Our target was a bacterial protein of the SGNH/GDSL hydrolase family, or possibly one domain of it. The site was an exposed strand edge, flanked by largely hydrophobic surfaces.

The target's sequence was: DLIILQGTDDDWLHGYWAGVPIGTDKTDTKTFYGAFCSAIEVIRKNNPDSKILVMTATRQCPMSGTTIRRKDTDKNKLGLTLEDYVNAQIRACSELDVPVFDAYHTDYFKPYNPAFRKASMEDGLHPNEKGHEVIMY

We started from this 86-residue minibinder: GKHFFFFFFLLKVQTIRATTKKEARREFRKIIRELRREAKKTGSMNNYYNLRNLLRLILREELKKAGDSGKVDLKIRIVQLSTVYN

In silico complex, binder last:
């Protein structure tokens, strides 16, 4: 009855940071936009009784010890950030009349805040009990 | 030609048939616990936290729709999309 469809950071980082061109045409399957729209249409065709809700990627700043491995604000080789792909998902959902939960811009998960990371995350990815209280807003 | 593939990873399927608000909350908590266990196995904890927040919002909407009855009848599938280009 409800399908929650989540995108990942794969298109941003594809081919060792080469990235997938985003595009603007829902029929151009050589671009992220066209591929994403096509995926939604496949789900609709195969699941006509289900509603689809898209959840975007969140902000990210993964760590290895004290070293930042990457940030969602980093540009891939096409000059695009994770936010660019998130915005493309939102545009596609608007064009296809699909509801979207924008996990990126709602800032529920705050990987850049050191106090949030230390208090809420073990390795930059895993919140503790205090993190649950913070992100319930 | 032009090639791309979708990988659809089915993370969770759950049917919720609750007749009270208490039951609905319990069923959603159960889904959230199971998602946490799966996220720990796959190392995808970022995904878990976003899904937990979304599920809490869905529960709020479902209880609002149910009104005084508290009845929730919902099948949820959580699917991760990955695309590959050739």
């Amino acid at each position: 009855d409800l399908i929650i469809l989540q995108g990942t950071d794969d298109d941003w980082l594809h081919g060792y940071w080469a990235g997938v061109p985003i595009g603007t045409d829902k029929t151009d399957t050589k671009t992220f936009y066209g591929a994403f729209c096509s995926a939604i249409e496949v789900i609709r065709k195969n699941n006509p009784d289900s509603k689809i809700l898209v959840m975007t990627a969140t902000r990210q700043c993964p760590m290895s010890g004290t070293t930042i491995r990457r940030k969602d604000t980093d540009k891939n080789k096409l000059g695009l950030t994770l936010e660019d792909y998130v915005n493309a998902q939102i545009r596609a959902c608007s064009e296809l009349d699909v509801p979207v939960f924008d996990a990126y811009h709602t800032d529920y998960f705050k990987p850049y805040n050191p106090a949030f990371r230390k208090a809420s995350m073990e390795d930059g990815l895993h919140p503790n009990e205090k993190g649950h209280e913070v992100i319930m807003y | 030609g032009k090639h791309f593939f979708f990988f659809f990873f089915l993370l969770k399927v759950q049917t919720i048939r609750a007749t009270t608000k208490k039951e609905a909350r319990r069923e959603f908590r159960k889904i959230i616990r199971e998602l946490r266990r799966e996220a720990k196995k796959t190392g995808s904890m970022n995904n878990y936290y976003n899904l937990r927040n979304l599920l809490r919002l869905i529960l709020r909407e479902e209880l609002k729709k149910a009104g005084d009855s508290g009845k929730v009848d919902l099948k949820i599938r959580i699917v991760q999309l990955s695309t590959v280009y050739n």

The binder's second strand paired with target Asp1 through Gln6. Its first strand lay against the target helix bearing Ala35 and Ala39, and its second helix covered target Leu53, Met55 and Phe101. Every structure and binding effect here came from computation rather than experiment. Each trial mutated the best binder so far, the working design, and was compared with it.

In trial 1, the prediction for Arg36→Asp was a loss of binding. Neither side chain at this first-helix position held a steady contact with the target. The pose shifted, bringing binder Tyr48 against target Pro127, but the contacts did not explain the loss.

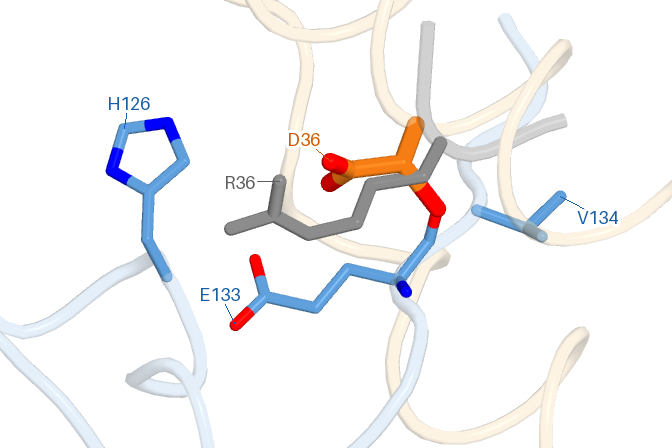
Arg36→Asp near target His126, Glu133 and Val134, with the old side chain gray, the new one orange and target residues blue. Dashes in these pictures mark polar contacts in a single prediction; a bond that most other predictions lack is treated as absent in the text.

Trial 2, Phe6→Met with Asn47→Glu, was flagged for a large predicted drop in affinity. The pose moved, and Met6 kept none of phenylalanine's contacts with the target helix. In the binder's second helix, Asn47 had hydrogen-bonded to target Gln6, whereas Glu47 sat near target Asp9. Lost packing and charge repulsion may both have contributed in this pose.

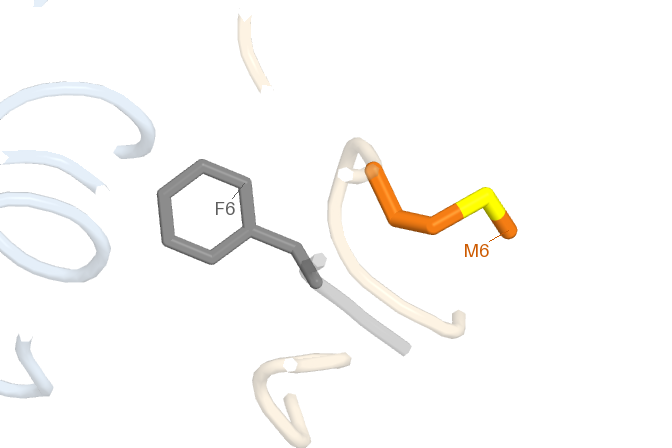
Phe6→Met, with the old binder laid onto the new pose and no target residue close enough to draw.

Carrying Phe8→Asn and Leu54→Thr, the binder in trial 3 was predicted to bind far worse. Phe8 had touched target Ala39 and Ile43, while Leu54 had nestled among target Ile4, Leu53, Met55 and Phe101. The variant could not be placed reliably, plausibly because both hydrophobic patches now faced smaller, polar side chains.

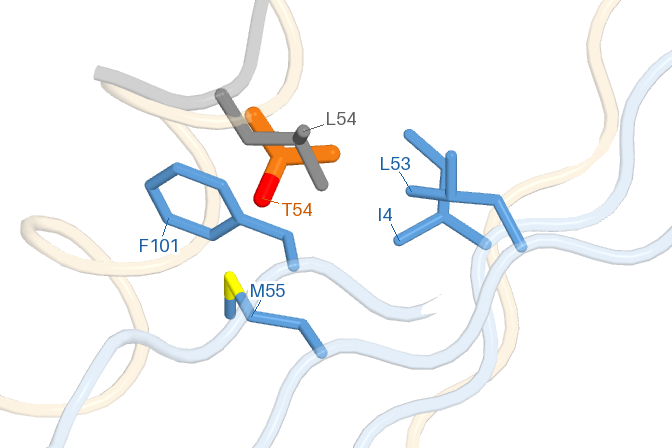
Leu54→Thr laid onto the earlier pose, beside target Ile4, Leu53, Met55 and Phe101.

For Leu54→Tyr with Lys75→Arg, trial 4, the computed verdict was a large loss. Again the pose was uncertain. Lys75 had bonded to target Asp1 and Leu2 through its backbone, which arginine could also do, so tyrosine's fit in leucine's pocket seemed the likelier problem.

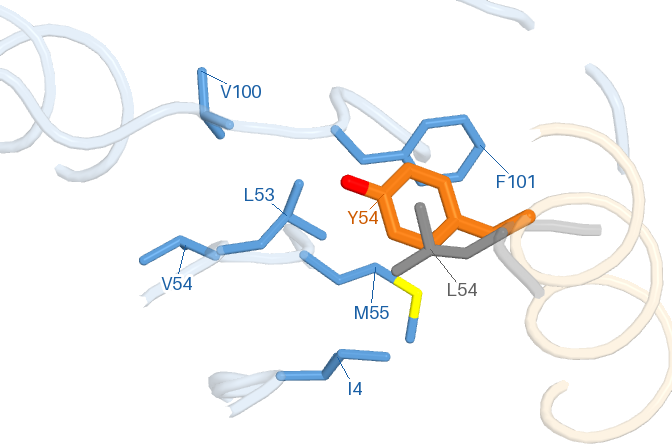
Leu54→Tyr laid onto the earlier pose, among target Ile4, Leu53, Met55 and Phe101.

Trial 5 combined Arg36→Glu, Asn46→Ser, Leu51→Ser and Leu54→Val, and its modelled affinity fell sharply. No dependable pose emerged. Binder Asn46 had touched target Phe109, and both leucines had touched target Met55. Shortening them together may have left that hydrophobic surface poorly covered.

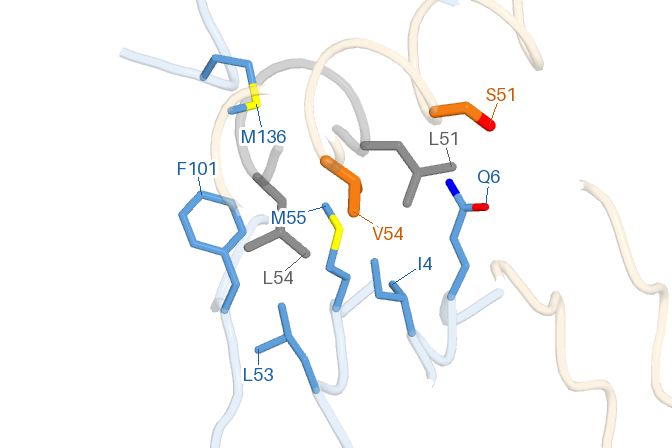
Leu54→Val and Leu51→Ser near target Ile4, Gln6, Leu53, Met55 and Phe101.

With Phe8→Tyr and Leu54→Phe in trial 6, the binder was expected to bind much more weakly. Its placement was too uncertain to read contacts. A hydroxyl facing target Ala39 and Ile43, or a rigid ring in leucine's pocket, could have been responsible.

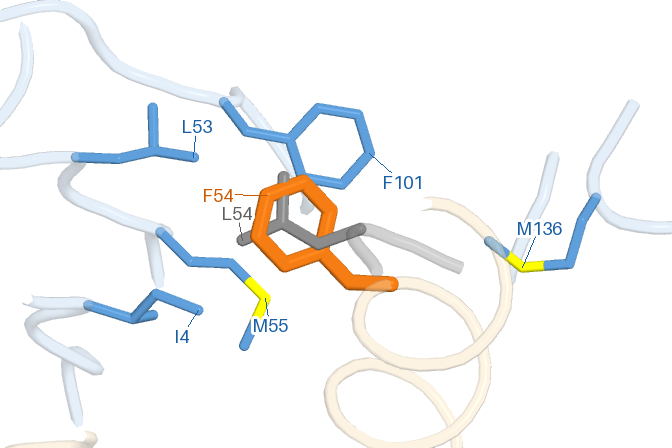
Leu54→Phe near target Ile4, Leu53, Met55 and Phe101.

In trial 7, the prediction for Phe6→Met, Asn46→Gln, Asn53→Phe and Lys65→Glu was essentially no change. Met6 traded target Ser38 and Val42 for Phe32 and Phe36. Gln46 added hydrogen bonds to target Thr58 and Arg59, Phe53 reached target Phe101, and position 65 stayed clear. Losses elsewhere, including binder Leu81 against target Ala39, perhaps offset these additions. We still had the starting design.

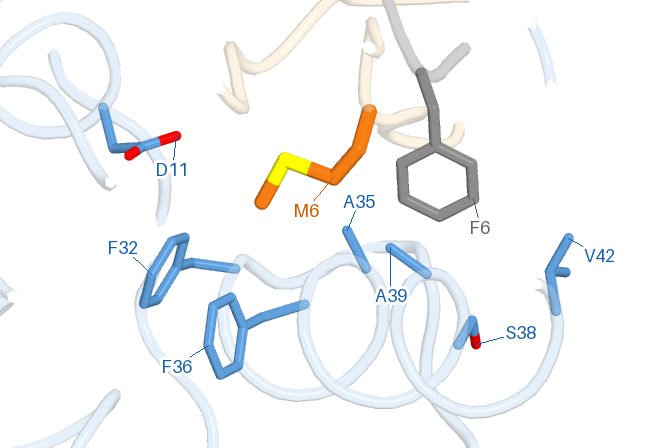
Phe6→Met beside target Phe32, Ala35, Phe36 and Ala39.

Trial 8, Phe4→Tyr with Asn46→Ser, was flagged for a predicted affinity gain. On the first strand, Phe4 had rested against target Thr29 and Ala35. Tyr4 instead lay along target Val20, Pro21 and Lys30, with a backbone hydrogen bond to Thr29, while Ser46 kept the contact with target Phe109. A closer fit to these loops may have helped, though neither mutation was tested alone. This became the working design.

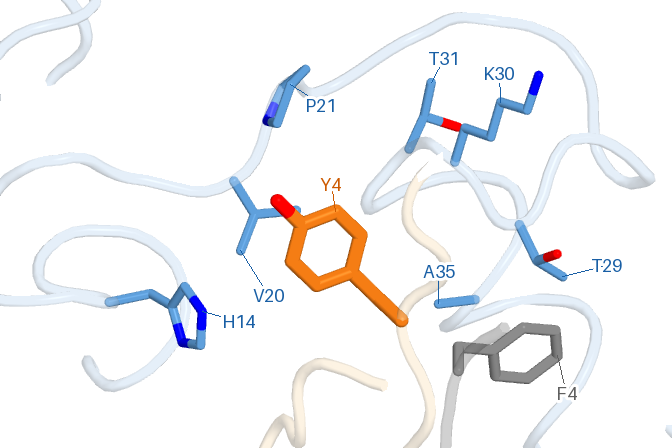
Phe4→Tyr near target Val20, Pro21, Thr29 and Lys30.

Carrying Phe6→Met, Asn50→Ala, Gln80→Arg and Leu81→Ile, the binder in trial 9 was predicted to bind better. Met6 kept the target helix contacts but left Asp11, where binder Thr83 gained a backbone hydrogen bond. Ala50 exchanged target Thr58 and Ala103 for Met55, a reasonable partner for a methyl group. Arg80 and Ile81 preserved their predecessors' contacts. No single mutation could take the credit, and all four went forward.

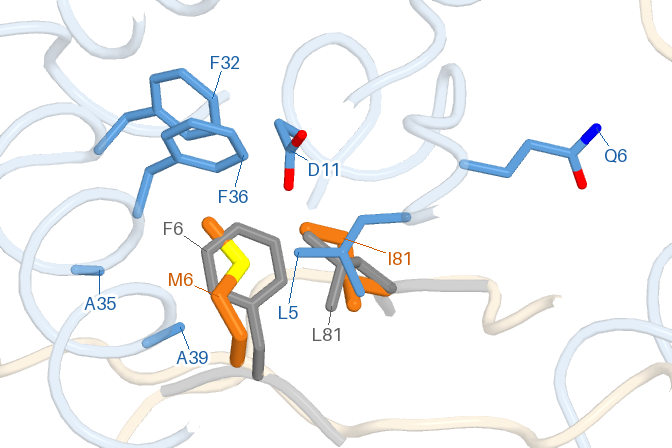
Phe6→Met and Leu81→Ile near target Leu5, Gln6, Phe32 and Phe36.

For trial 10, Phe7→Arg, Leu11→Gln, Leu54→Phe and Leu57→His, the computed verdict was a loss. Arg7 newly reached target Val134, and position 11 remained marginal. Phe54 occupied the pocket but lost target Met55, while His57 gave up leucine's contact with target Phe101. Poorer hydrophobic packing along the binder's helix was a plausible cause.

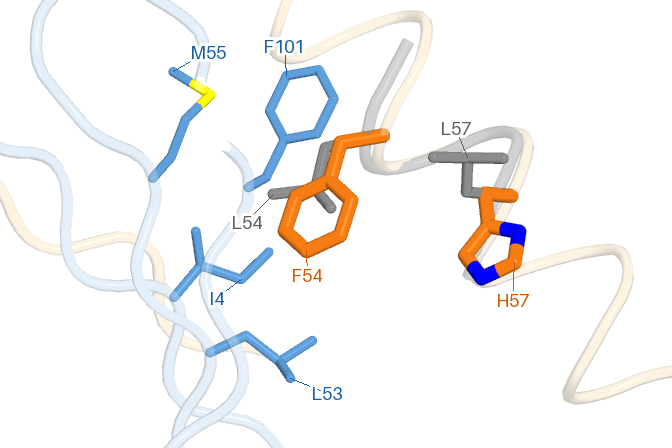
Leu54→Phe and Leu57→His near target Ile4, Leu53, Met55 and Phe101.

Trial 11 brought Gly1→Lys, Leu54→Pro, Lys65→Pro and Arg80→Ala, and modelled affinity dropped steeply. In a shifted pose, Pro54 lost target Ile4 and Leu53, and Ala80 only grazed target Thr8. Lys1 reached target Lys30, and Pro65 removed a positive charge near target Lys51. Proline lacks the backbone hydrogen a helix needs, so two of them probably distorted the second helix.

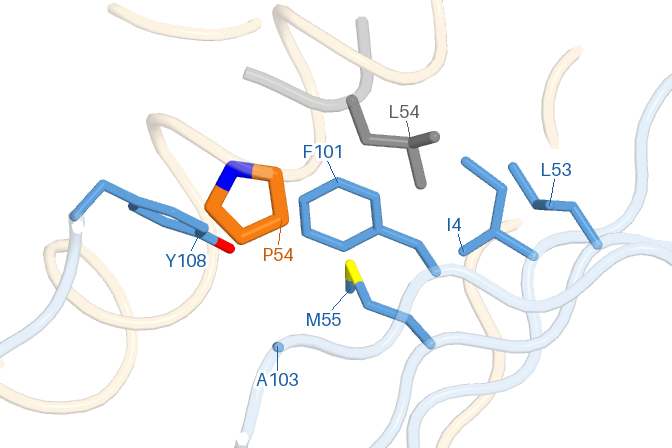
Leu54→Pro near target Ile4, Leu53, Met55 and Phe101.

With Ser46→Asp alone in trial 12, the binder was expected to bind about as well as before. Both side chains hydrogen-bonded to target Thr58 and touched Phe109, suggesting that either small polar residue could serve. Serine stayed.

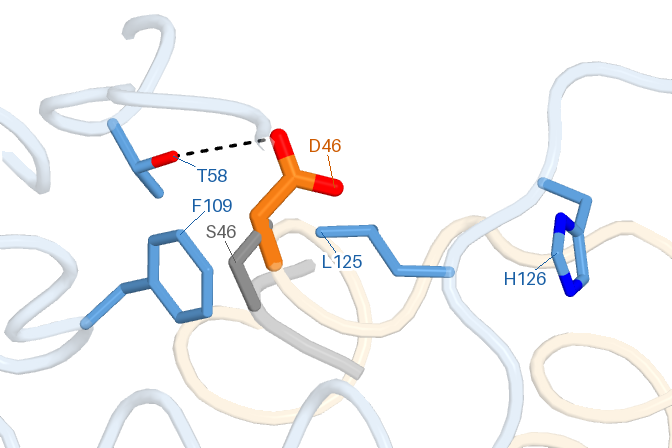
Ser46→Asp beside target Thr58 and Phe109.

In trial 13, the prediction for Gly43→Ala, Arg77→Leu, Arg80→Phe and Val84→Phe was a large loss. Positions 43 and 84 lost only glancing contacts, and Phe80 added one with target Gln6. Leu77 kept the strand pairing but could not make arginine's hydrogen bonds to target Asn47 and Ser50, which was perhaps the main cost.

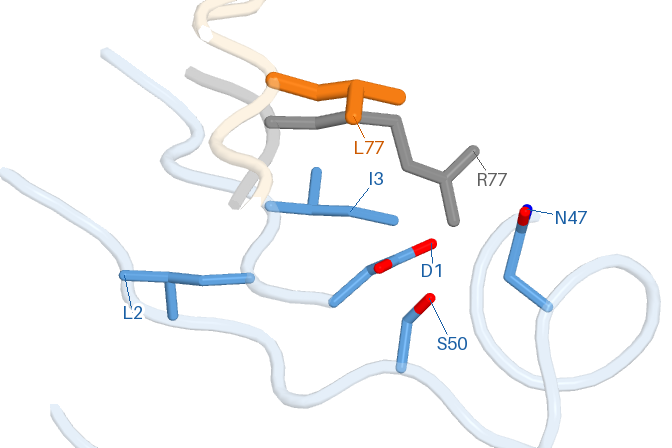
Arg77→Leu near target Ile3, Asn47 and Ser50.

Trial 14, Val79→Phe alone, was flagged for a predicted gain in affinity. This second-strand position kept its backbone bonds to target Ile4 and Gln6, while the ring extended valine's contact with target Leu5 to Ile3. Binder Phe8 and Ile81 also came against Leu5. The larger side chain apparently filled out a hydrophobic cluster, and it joined the working design.

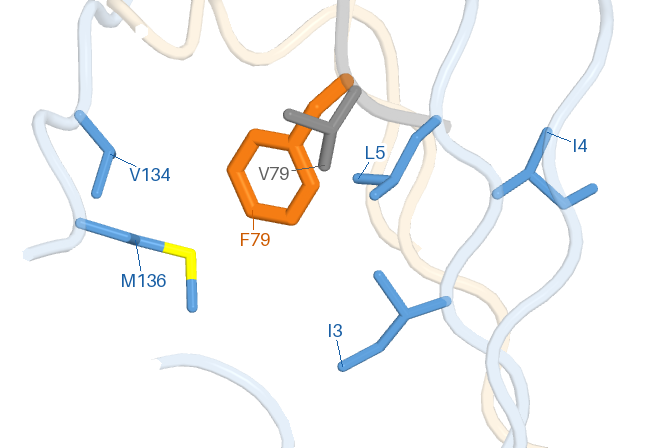
Val79→Phe beside target Ile3, Ile4 and Leu5.

Carrying Tyr4→Leu and Asn47→Glu, the binder in trial 15 was predicted to bind better. Leu4 lost target Pro21 but kept the other loop contacts and the backbone bond to Thr29. The pose shifted, and Glu47 hydrogen-bonded to target Gln6, which asparagine by then had only brushed. In trial 2 this glutamate had sat near target Asp9, so its value seemed to depend on its surroundings. Both mutations were kept.

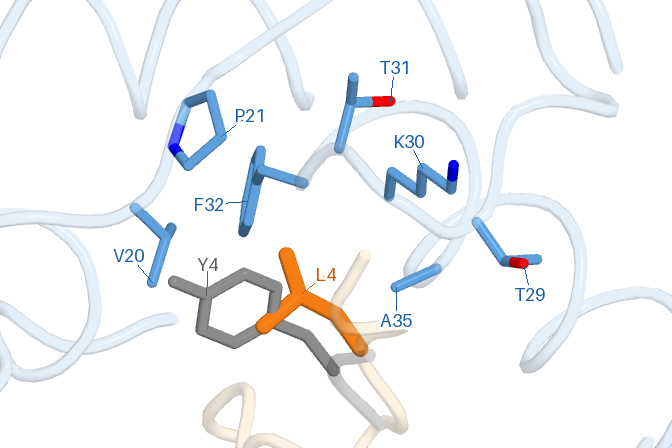
Tyr4→Leu near target Val20, Thr29, Lys30 and Thr31.

For trial 16, Gly43→Ile, Ala50→Met, Ile76→Phe and Arg80→Tyr, the computed verdict was a loss. Met50 reached beyond target Met55 to Thr58, Ala103 and Phe109. Phe76 settled against target Leu2, Tyr80 hydrogen-bonded to target Asp10, and position 43 remained peripheral. But binder Leu57 left target Phe101, and binder Arg77 lost its bond to target Ser50. The added bulk may have displaced more useful contacts.

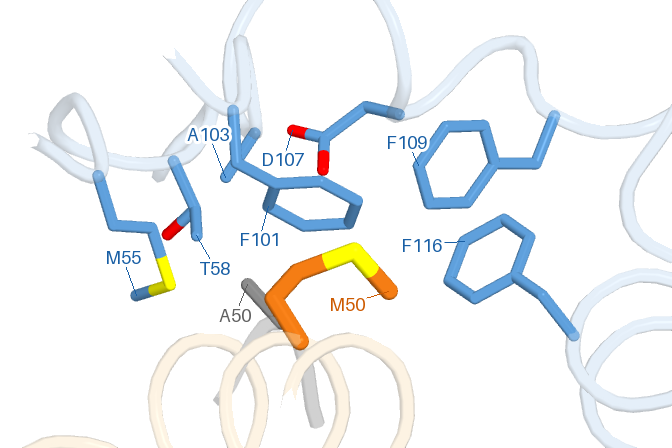
Ala50→Met near target Met55, Thr58, Ala103 and Phe109.

Trial 17 paired Leu51→Asp with Ile78→Leu, and modelled affinity fell. Leu78 still touched target Ile4. Asp51 abandoned target Met55 to hydrogen-bond with target Gln6, while binder Glu47 and Ser46 lost their bonds to target Gln6 and Thr58. The new carboxylate probably sacrificed hydrophobic packing and competed with its neighbor.

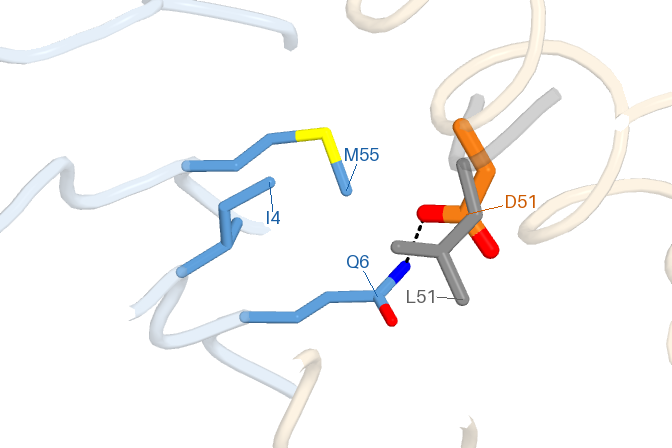
Leu51→Asp near target Ile4, Gln6 and Met55.

The best design overall came from trial 15, with a confidently modelled interface and far better predicted binding than the start. Its net mutations were Phe4→Leu, Phe6→Met, Asn46→Ser, Asn47→Glu, Asn50→Ala, Val79→Phe, Gln80→Arg and Leu81→Ile.

Its sequence was: GKHLFMFFFLLKVQTIRATTKKEARREFRKIIRELRREAKKTGSMSEYYALRNLLRLILREELKKAGDSGKVDLKIRIFRISTVYN

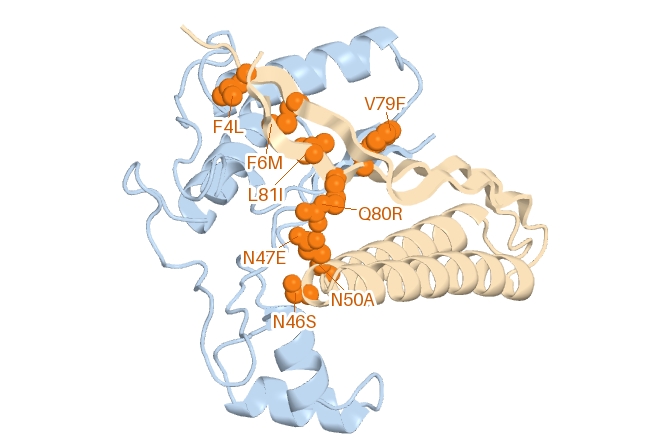
The final complex, with the target pale blue, the binder pale orange and side chains that differ from the start as orange spheres.

So what did this target want? The predictions favored a binder strand paired with target Leu2, Ile4 and Gln6, with an aromatic ring at binder position 79 covering target Ile3 and Leu5. That was the only gain isolated to one mutation. They also favored Arg77 on that strand, bonding to target Asn47 and Ser50.

On the binder's helix, they favored leucines at 51, 54 and 57 over the target's Met55 and Phe101 patch. Every variant that replaced Leu54 fared worse, although each carried other mutations too. Nearby, the better designs had a small residue at 50, a small polar one at 46 facing target Thr58, and, where the pose allowed, Glu47 reaching target Gln6. On the first strand, they had Leu4 against the target's loops, with hydrophobic Met6 and Phe8 against its helix.

The predictions argued against prolines in the binding helix, polar residues on the hydrophobic patches, an acid placed near target Asp9, and bulk that added contacts at the expense of established ones.